Q: A tryptophan sits on a helix at this binding site, among valines and a leucine. The target is a nuclear transport factor 2 family protein from Sporichthya, and its partner is a 63-residue minibinder.

Target: MSEKVRADITEALHRYCRGIDRMDADLIRSVYHSDGYDDHGDVFRGSVEDYITWVLNVLAERFDSTMHTLTNITIEQDGGVAHVESYLIAYHVTKGGGSLKVFGARYVDRFEDRPGAGWRIAHRTLVSEWQTEQTGFVATPPGTAPAARDRTDPSYRRD

Starting binder: MSKYEKAYRKIMKEFRKYLKKKGKLGKVSSVEYSKDLMNFMDDELEKSTDPLLKEVLFFLFLI

Computed backbone of the complex, before any changes:
């Protein structure tokens, strides 16, 4: 596997996390092939466009903020196909800031390299490992640049 | 099978019965299915005083 292929797939994985955490539909869409499939288990299985619709509705309705972090990325390339596993720890602040929910999970992905699109997800399976909930944390401390789940977030600035 | 997993499977079975009774089982988009599931679970969470069921349903929406 070339370093470019590894870098392209890794960047796509991180771009997905940014897209989810910033609620940026275009970023999320950019990580999947247009005919891609997302399997989040019983709560959602379907096309990329349906997934984007569903996940953004859930994020808007139930959570004030999220942070998706990936580690332990392994990539097994076979020509124009790559089997990719990544470990996820995702943090979800419930709406109103009442609790912090933490997911331990894995993404099991089939990436495909396609003309004009490059390496993108063709099929994603979420595999849950554990989950927990905490109270007694401090939601959104004051005094720093405000986070936003839209284009006003500082990460979109190109001064 | 854990008590947690048994409780989850029971509530999912009730949801599928609910959809079948409404004529919707296997007949709706993924988005509509997921919306119906979440609404069903919200209703069950509101009705229940069972701590195990509350734990199961509460964590379901952390995805």
């Amino acid at each position: 596997m070339s370093e470019k292929v590894r870098a392209d797939i890794t960047e796509a994985l991180h771009r997905y996390c940014r897209g989810i955490d910033r609620m940026d539909a275009d970023l999320i869409r950019s990580v999947y092939h247009s005919d891609g499939y997302d399997d989040h288990g019983d709560v959602f299985r379907g096309s990329v466009e349906d997934y984007i619709t569903w996940v953004l509705n859930v994020l808007a309705e139930r959570f004030d903020s999220t942070m998706h972090t990936l580690t332990n990325i392994t990539i097994e390339q076979d020509g124009g196909v790559a089997h990719v596993e990544s470990y996820l720890i995702a943090y979800h602040v419930t709406k109103g800031g009442g609790s912090l929910k933490v997911f331990g999970a894995r993404y099991v992905d089939r990436f495909e390299d396609r003309p004009g699109a490059g390496w993108r997800i063709a099929h994603r399976t979420l595999v849950s490992e554990w989950q927990t909930e905490q109270t007694g944390f401090v939601a959104t401390p004051p005094g720093t640049a405000p986070a936003a789940r839209d284009r006003t977030d500082p990460s979109y600035r190109r001064d | 099978m854990s008590k947690y997993e048994k409780a989850y499977r029971k509530i999912m079975k009730e949801f599928r019965k609910y959809l079948k009774k409404k004529g919707k089982l296997g007949k709706v988009s993924s988005v509509e299915y997921s919306k119906d599931l979440m609404n069903f679970m919200d209703d069950e969470l509101e009705k229940s005083t069972d701590p195990l069921l509350k734990e199961v349903l509460f964590f379901l929406f952390l995805i």

What kind of evidence is there?

A: All structures and binding effects here are computed, and none of these binders has been made or assayed.

Q: What does I63V do, at the binder's tail end?

A: The modelled interaction gets stronger, and this mutant becomes the working design. Isoleucine rests on that tryptophan, target W54, with a backbone hydrogen bond to H92. Valine keeps both, adds packing against target V55, V58, L59 and H92, and bonds through its backbone to H40. The shorter side chain probably seats better.

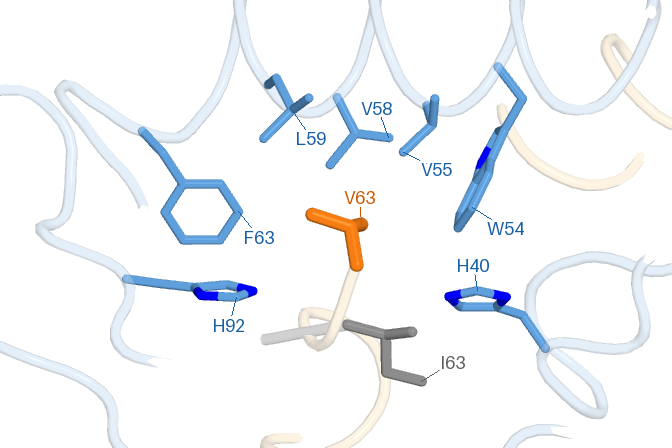
I63V near target H40, W54, V58 and H92, with the old side chain gray, the new one orange and target residues blue. The close-ups each come from a single predicted structure, whose polar contacts are dashed; some don't hold up in repeat predictions, and the text doesn't count them.

Q: And F58W, in the third helix?

A: The modelled interaction holds about level, so phenylalanine stays. It touches target K101, F103, Q131, T132 and E133, whereas tryptophan reaches only K101. Binder F59 picks up target Q131, which may compensate.

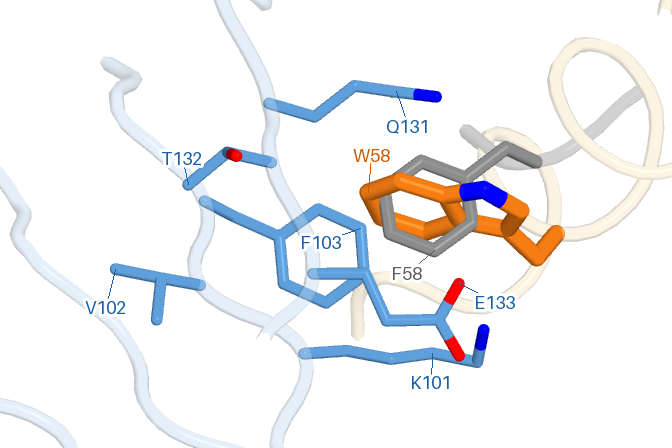
F58W beside target K101, F103, Q131 and E133.

Q: What about V31K, in the second helix?

A: It makes the modelled interaction far weaker. Valine lies against target D50 and T53, while lysine keeps only T53, despite the nearby acid. A compact side chain seems to suit this spot better than a long, charged one.

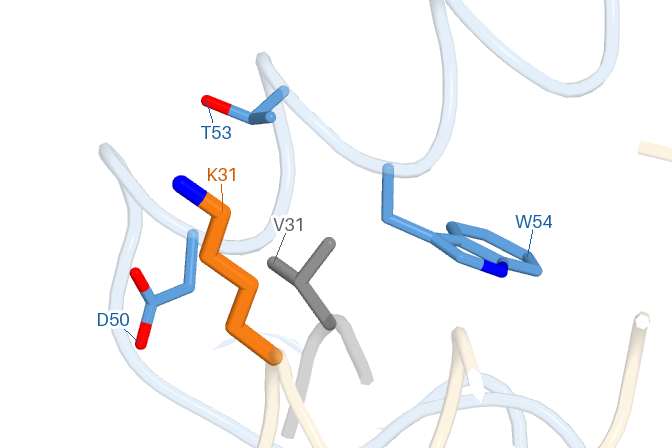
V31K with target D50, T53 and W54.

Q: How does S34E/K35R/F59E/L62F fare?

A: The modelled interaction is far weaker, and the binder cannot be placed reliably. In the working design, S34 hydrogen-bonds to target V43, F59 bonds through its backbone to target Q131, and L62 meets target F103 and L126. With the new contacts unknown, no single swap can be blamed.

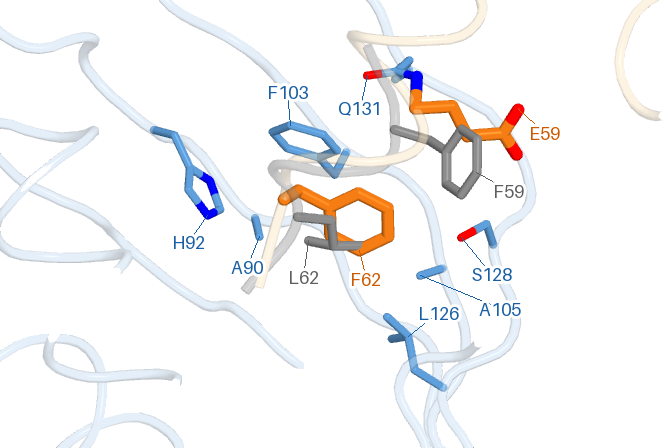
L62F and F59E among target H92, F103, L126 and Q131.

Q: What comes of Y8K/F61W, in the first helix and tail?

A: A weaker modelled interaction. Tyrosine hydrogen-bonds to target D42, which lysine hardly reaches. At binder position 61, tryptophan keeps target R62 and adds V43 and F63, but loses a backbone bond to H92. This mutant alone cannot separate the two effects.

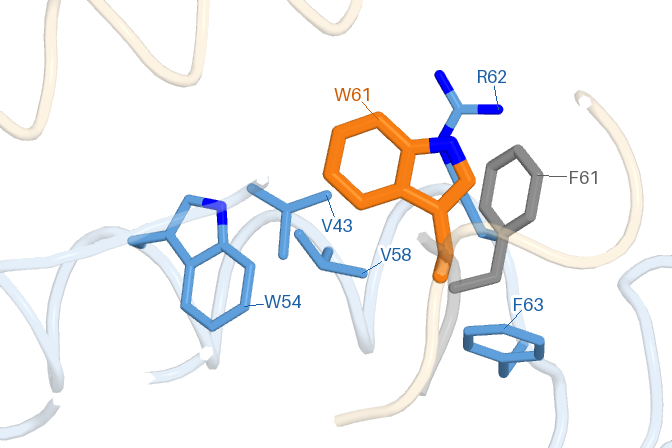
F61W with target V43, W54, R62 and F63.

Q: And F61W by itself?

A: The modelled interaction grows stronger, and the swap is kept. The larger ring spans target V43 and R62, while its backbone bond moves from target H92 to K101. That points to Y8K as the liability in the previous pair: an opposite charge apparently cannot replace tyrosine's fit against target D42.

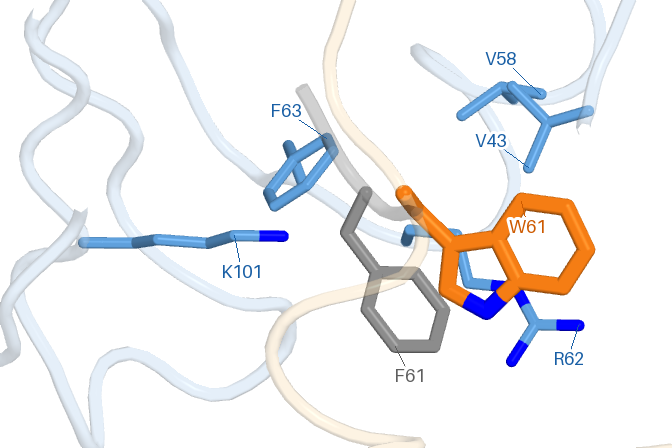
F61W beside target V43, R62 and K101.

Q: What happens with E55K/F58S, both in the third helix?

A: The modelled interaction gets stronger, so both join the working design. Serine trades the ring's broad packing for a hydrogen bond to target K101, and binder L62 gains target F63, H92 and K101. Perhaps the tail has more room to settle. Binder position 55 has no steady contact either way, but its share of the gain is unknown.

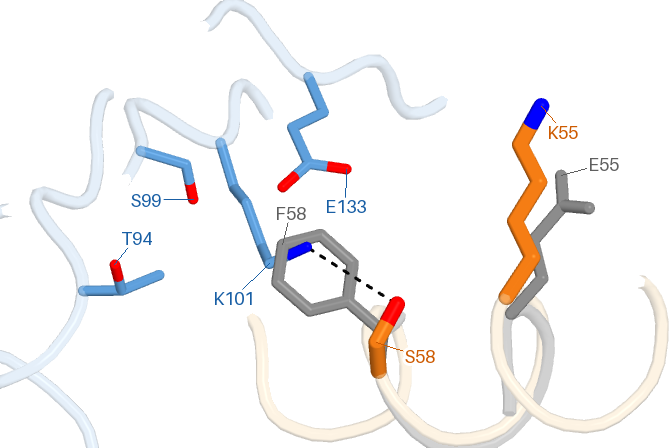
F58S and E55K with target T94, S99, K101 and E133.

Q: How about L37Q/S58G/F59Y/L62R?

A: Together they leave the modelled interaction weaker. Glutamine still touches target V43, glycine bonds to K101, and tyrosine covers Q131 through E133. Arginine gains hydrogen bonds to target S128 and Q131 but gives up leucine's packing on F63, H92 and K101. A charge among those rings may be costly, though the other swaps could contribute.

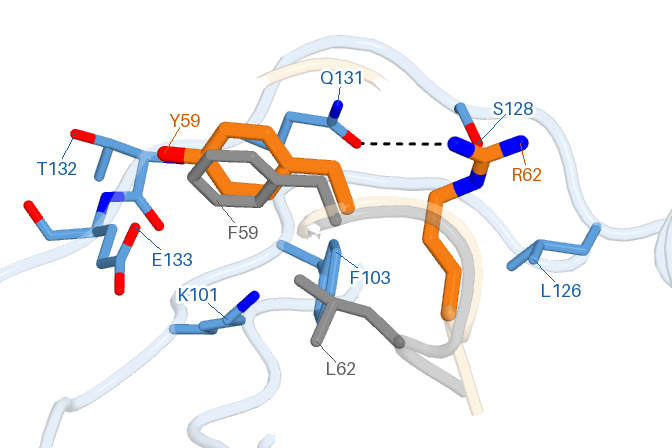
F59Y and L62R near target F103, S128, Q131 and E133.

Q: What does D42S do, in the binder's second helix?

A: The modelled interaction weakens. Aspartate's salt bridge to target R62 becomes a hydrogen bond, and binder M38 loses its contact with that arginine. The negative charge likely matters.

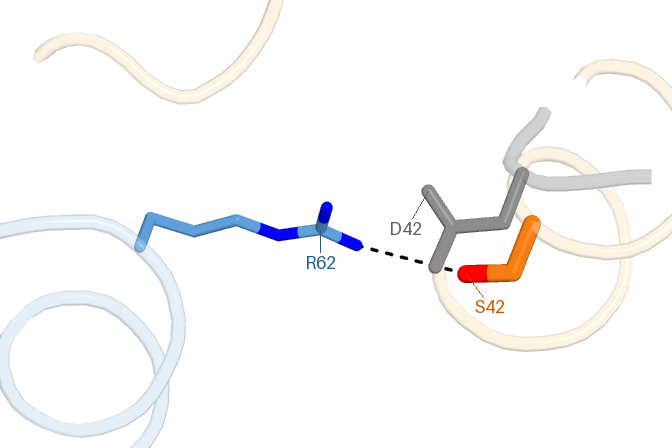
Binder swap D42S beside target R62.

Q: And M38Q/L60A?

A: This mutant's modelled interaction is much weaker. Methionine lies across target V58 and R62; glutamine keeps R62 and bonds to E61 but leaves V58. Alanine only grazes target V43, where leucine sits snugly. Both swaps remove nonpolar surface, a plausible cause.

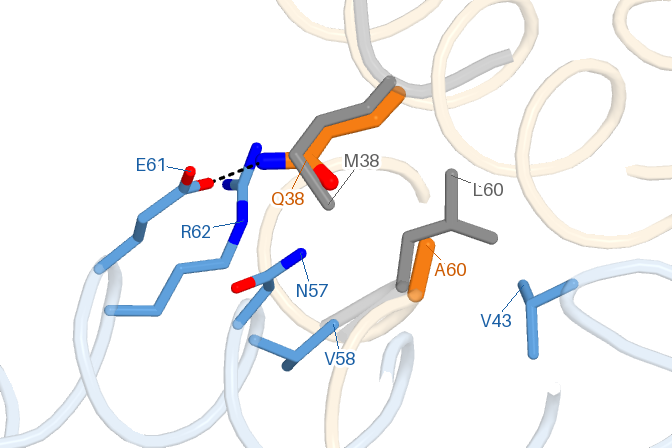
M38Q and L60A with target V43, V58, E61 and R62.

Q: What about S30N, early in the second helix?

A: The modelled interaction comes out weaker. Asparagine preserves serine's hydrogen bond to the backbone of target R45 but loses the packing against F44. Farther off, binder S58 loses its bond to target K101.

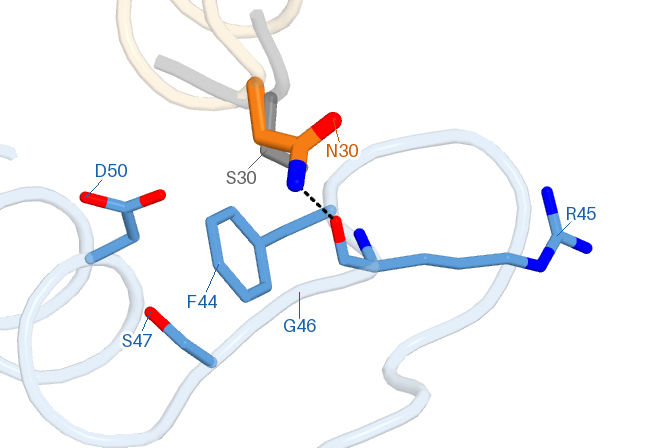
S30N near target F44, R45 and G46.

Q: And V28L/S30P?

A: There is little change in the modelled interaction, and the pair is not adopted. Binder loop position 28 has no lasting contact with either side chain. Proline gives up the bond to target R45 yet rests on F44 and G46. Set beside asparagine, this suggests that touching F44 counts for more than that bond.

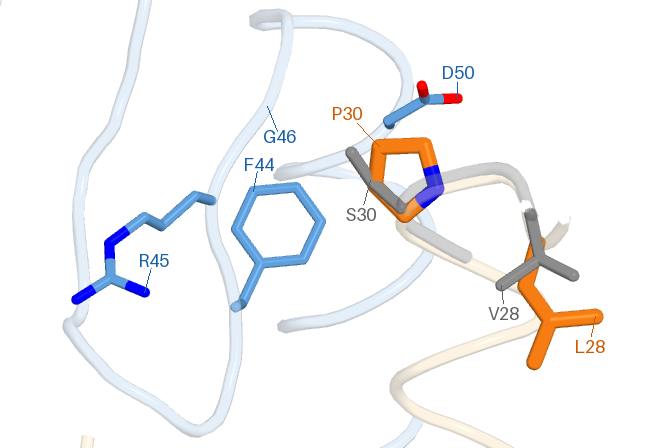
S30P and V28L with target F44, R45 and G46.

Q: What does L62H do in the tail?

A: It weakens the modelled interaction. Histidine retains target F103 and reaches L126, but loses F63, H92, K101 and Q131. A flat, polar ring probably fills this space less well than leucine.

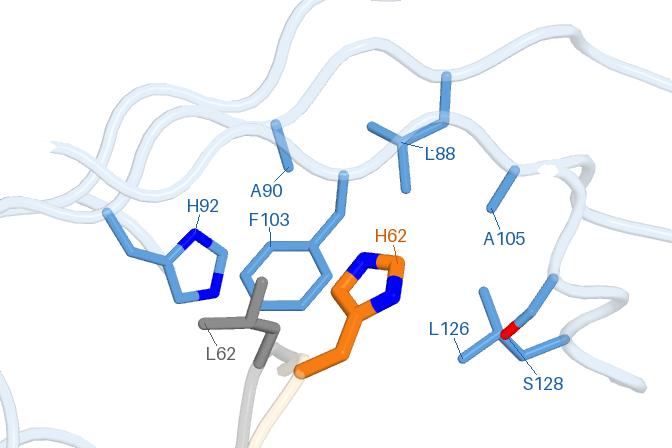
L62H among target H92, F103 and L126.

Q: How does Y8F/S34L/M38F/L62Y turn out?

A: The modelled interaction becomes far weaker. Y8F and S34L remove the hydroxyls that bond to target D42 and the V43 backbone. Binder F38 adds contacts along the target helix, while Y62 touches only target F103 and L126. Binder S30 also loses target F44 and R45, so the combined bulk may displace the second helix.

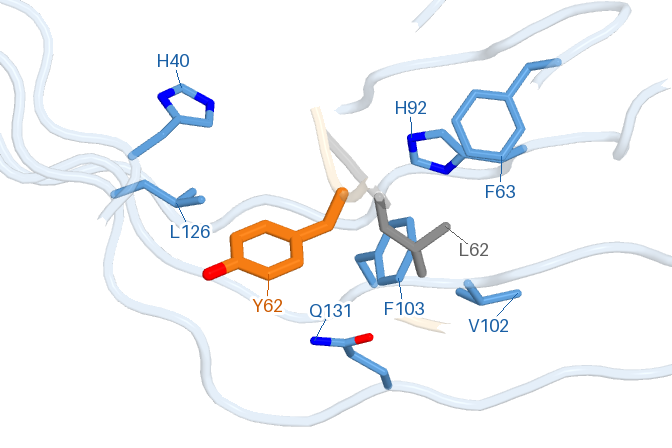
L62Y with target F63, H92, F103 and L126.

Q: What about R16K/S30P/D36E/L57I?

A: The modelled interaction is stronger, and all four swaps carry forward. Proline sits against target F44 and R45, while the other three positions, one in each helix, make no steady target contact. Elsewhere, binder Y4 gains a bond to target Q131, and binder W61 and V63 reach target F63 and V58, respectively. Other contacts disappear, and the earlier proline mutant is neutral, so the gain has no clear explanation.

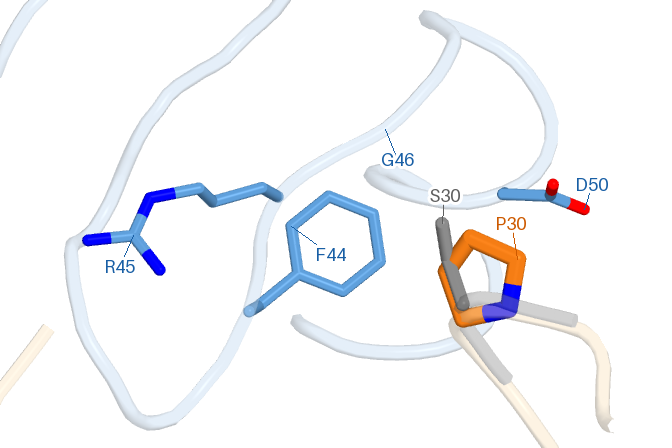
S30P beside target F44, R45, G46 and D50.

Q: And D42Q on the binder?

A: The result is a weaker modelled interaction. Like serine, glutamine hydrogen-bonds to target R62 but cannot form the salt bridge. Two neutral residues of different lengths fall short, which supports charge as the reason.

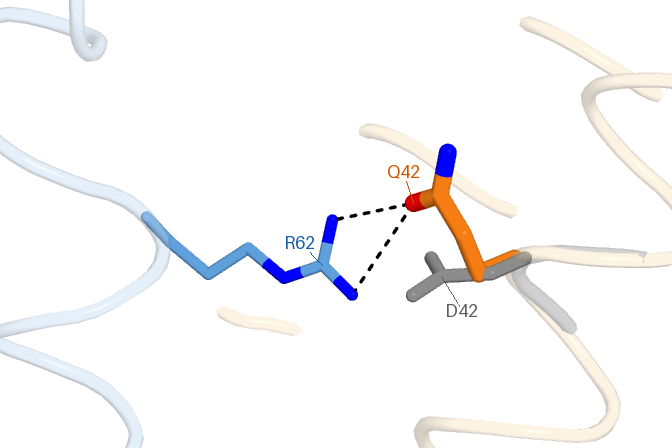
Binder swap D42Q beside target R62.

Q: What happens with S34I/F59N?

A: The modelled interaction gets far weaker. Isoleucine touches target F44 and W54 but lacks serine's bond to the V43 backbone. Asparagine bonds to target K101 and Q131, yet loses the ring's packing on K101, T132 and E133. Either loss could be responsible.

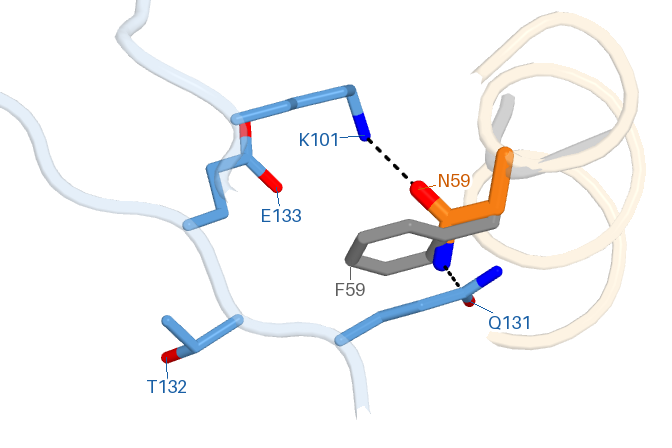
F59N with target K101, Q131, T132 and E133.

Q: How about V31H/V63T?

A: That pair makes the modelled interaction weaker. Histidine leaves target D50 and scarcely meets T53. Threonine adds side-chain hydrogen bonds to target H68 and H92 but loses valine's contact with W54. The new bonds apparently do not repay the packing lost across both positions.

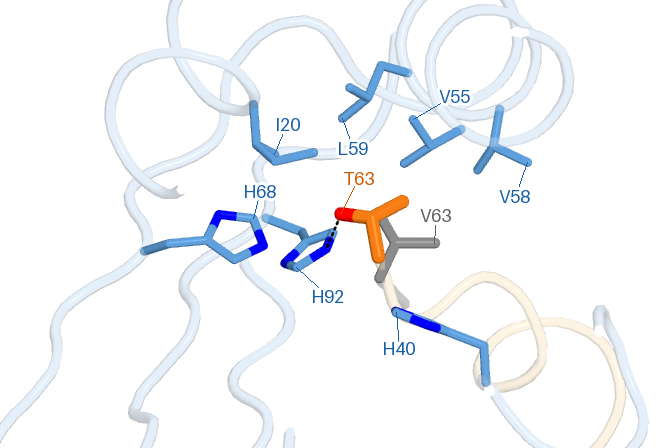
V63T among target V55, V58, L59, H68 and H92.

Q: And L62Q/V63R?

A: The modelled interaction is much weaker. Glutamine keeps leucine's neighbours, though it is more polar. Arginine stays on target W54 but exchanges V55, V58 and L59 for H40 and V43. Both swaps plausibly suit these largely nonpolar surroundings poorly, but their effects cannot be separated.

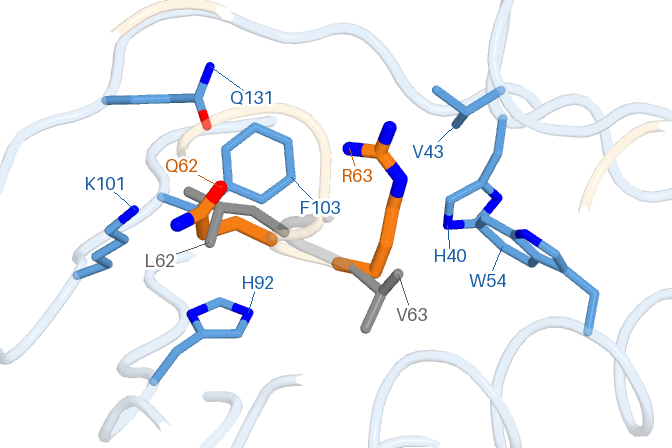
V63R and L62Q near target H40, V43, W54, H92 and F103.

Q: Which design is best overall?

A: The one carrying R16K/S30P/D36E/E55K/L57I/F58S/F61W/I63V. Its modelled interaction is far stronger than the starting binder's, and its interface is predicted with confidence.

Final binder: MSKYEKAYRKIMKEFKKYLKKKGKLGKVSPVEYSKELMNFMDDELEKSTDPLLKKVISFLWLV

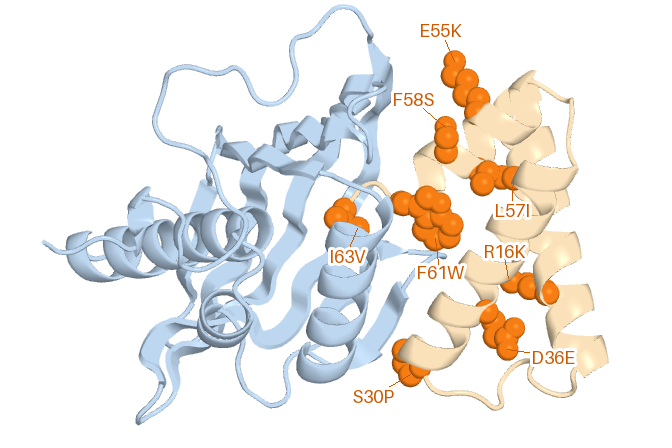
The whole final complex, with the target pale blue, the binder pale orange and side chains that differ from the start as orange spheres.

Q: What does this target want from a binder?

A: The predictions favor a closely fitted hydrophobic tail: valine at 63 against target W54, V55, V58 and L59, leucine at 62 against target F63 and F103, and tryptophan at 61 on target R62. Along the binder's second helix, they favor an acid at 42 for that same arginine, compact valine at 31, and proline or serine at 30 against target F44. Binder position 58 does not appear to need a ring.

Less certainly, since the evidence involves combined swaps, they favor hydrogen-bonding Y8 and S34 and nonpolar M38, F59 and L60 on the binder. They argue against bulk at 31 or 34, a neutral residue at 42, and polar or charged side chains at 62 and 63, even ones that add hydrogen bonds.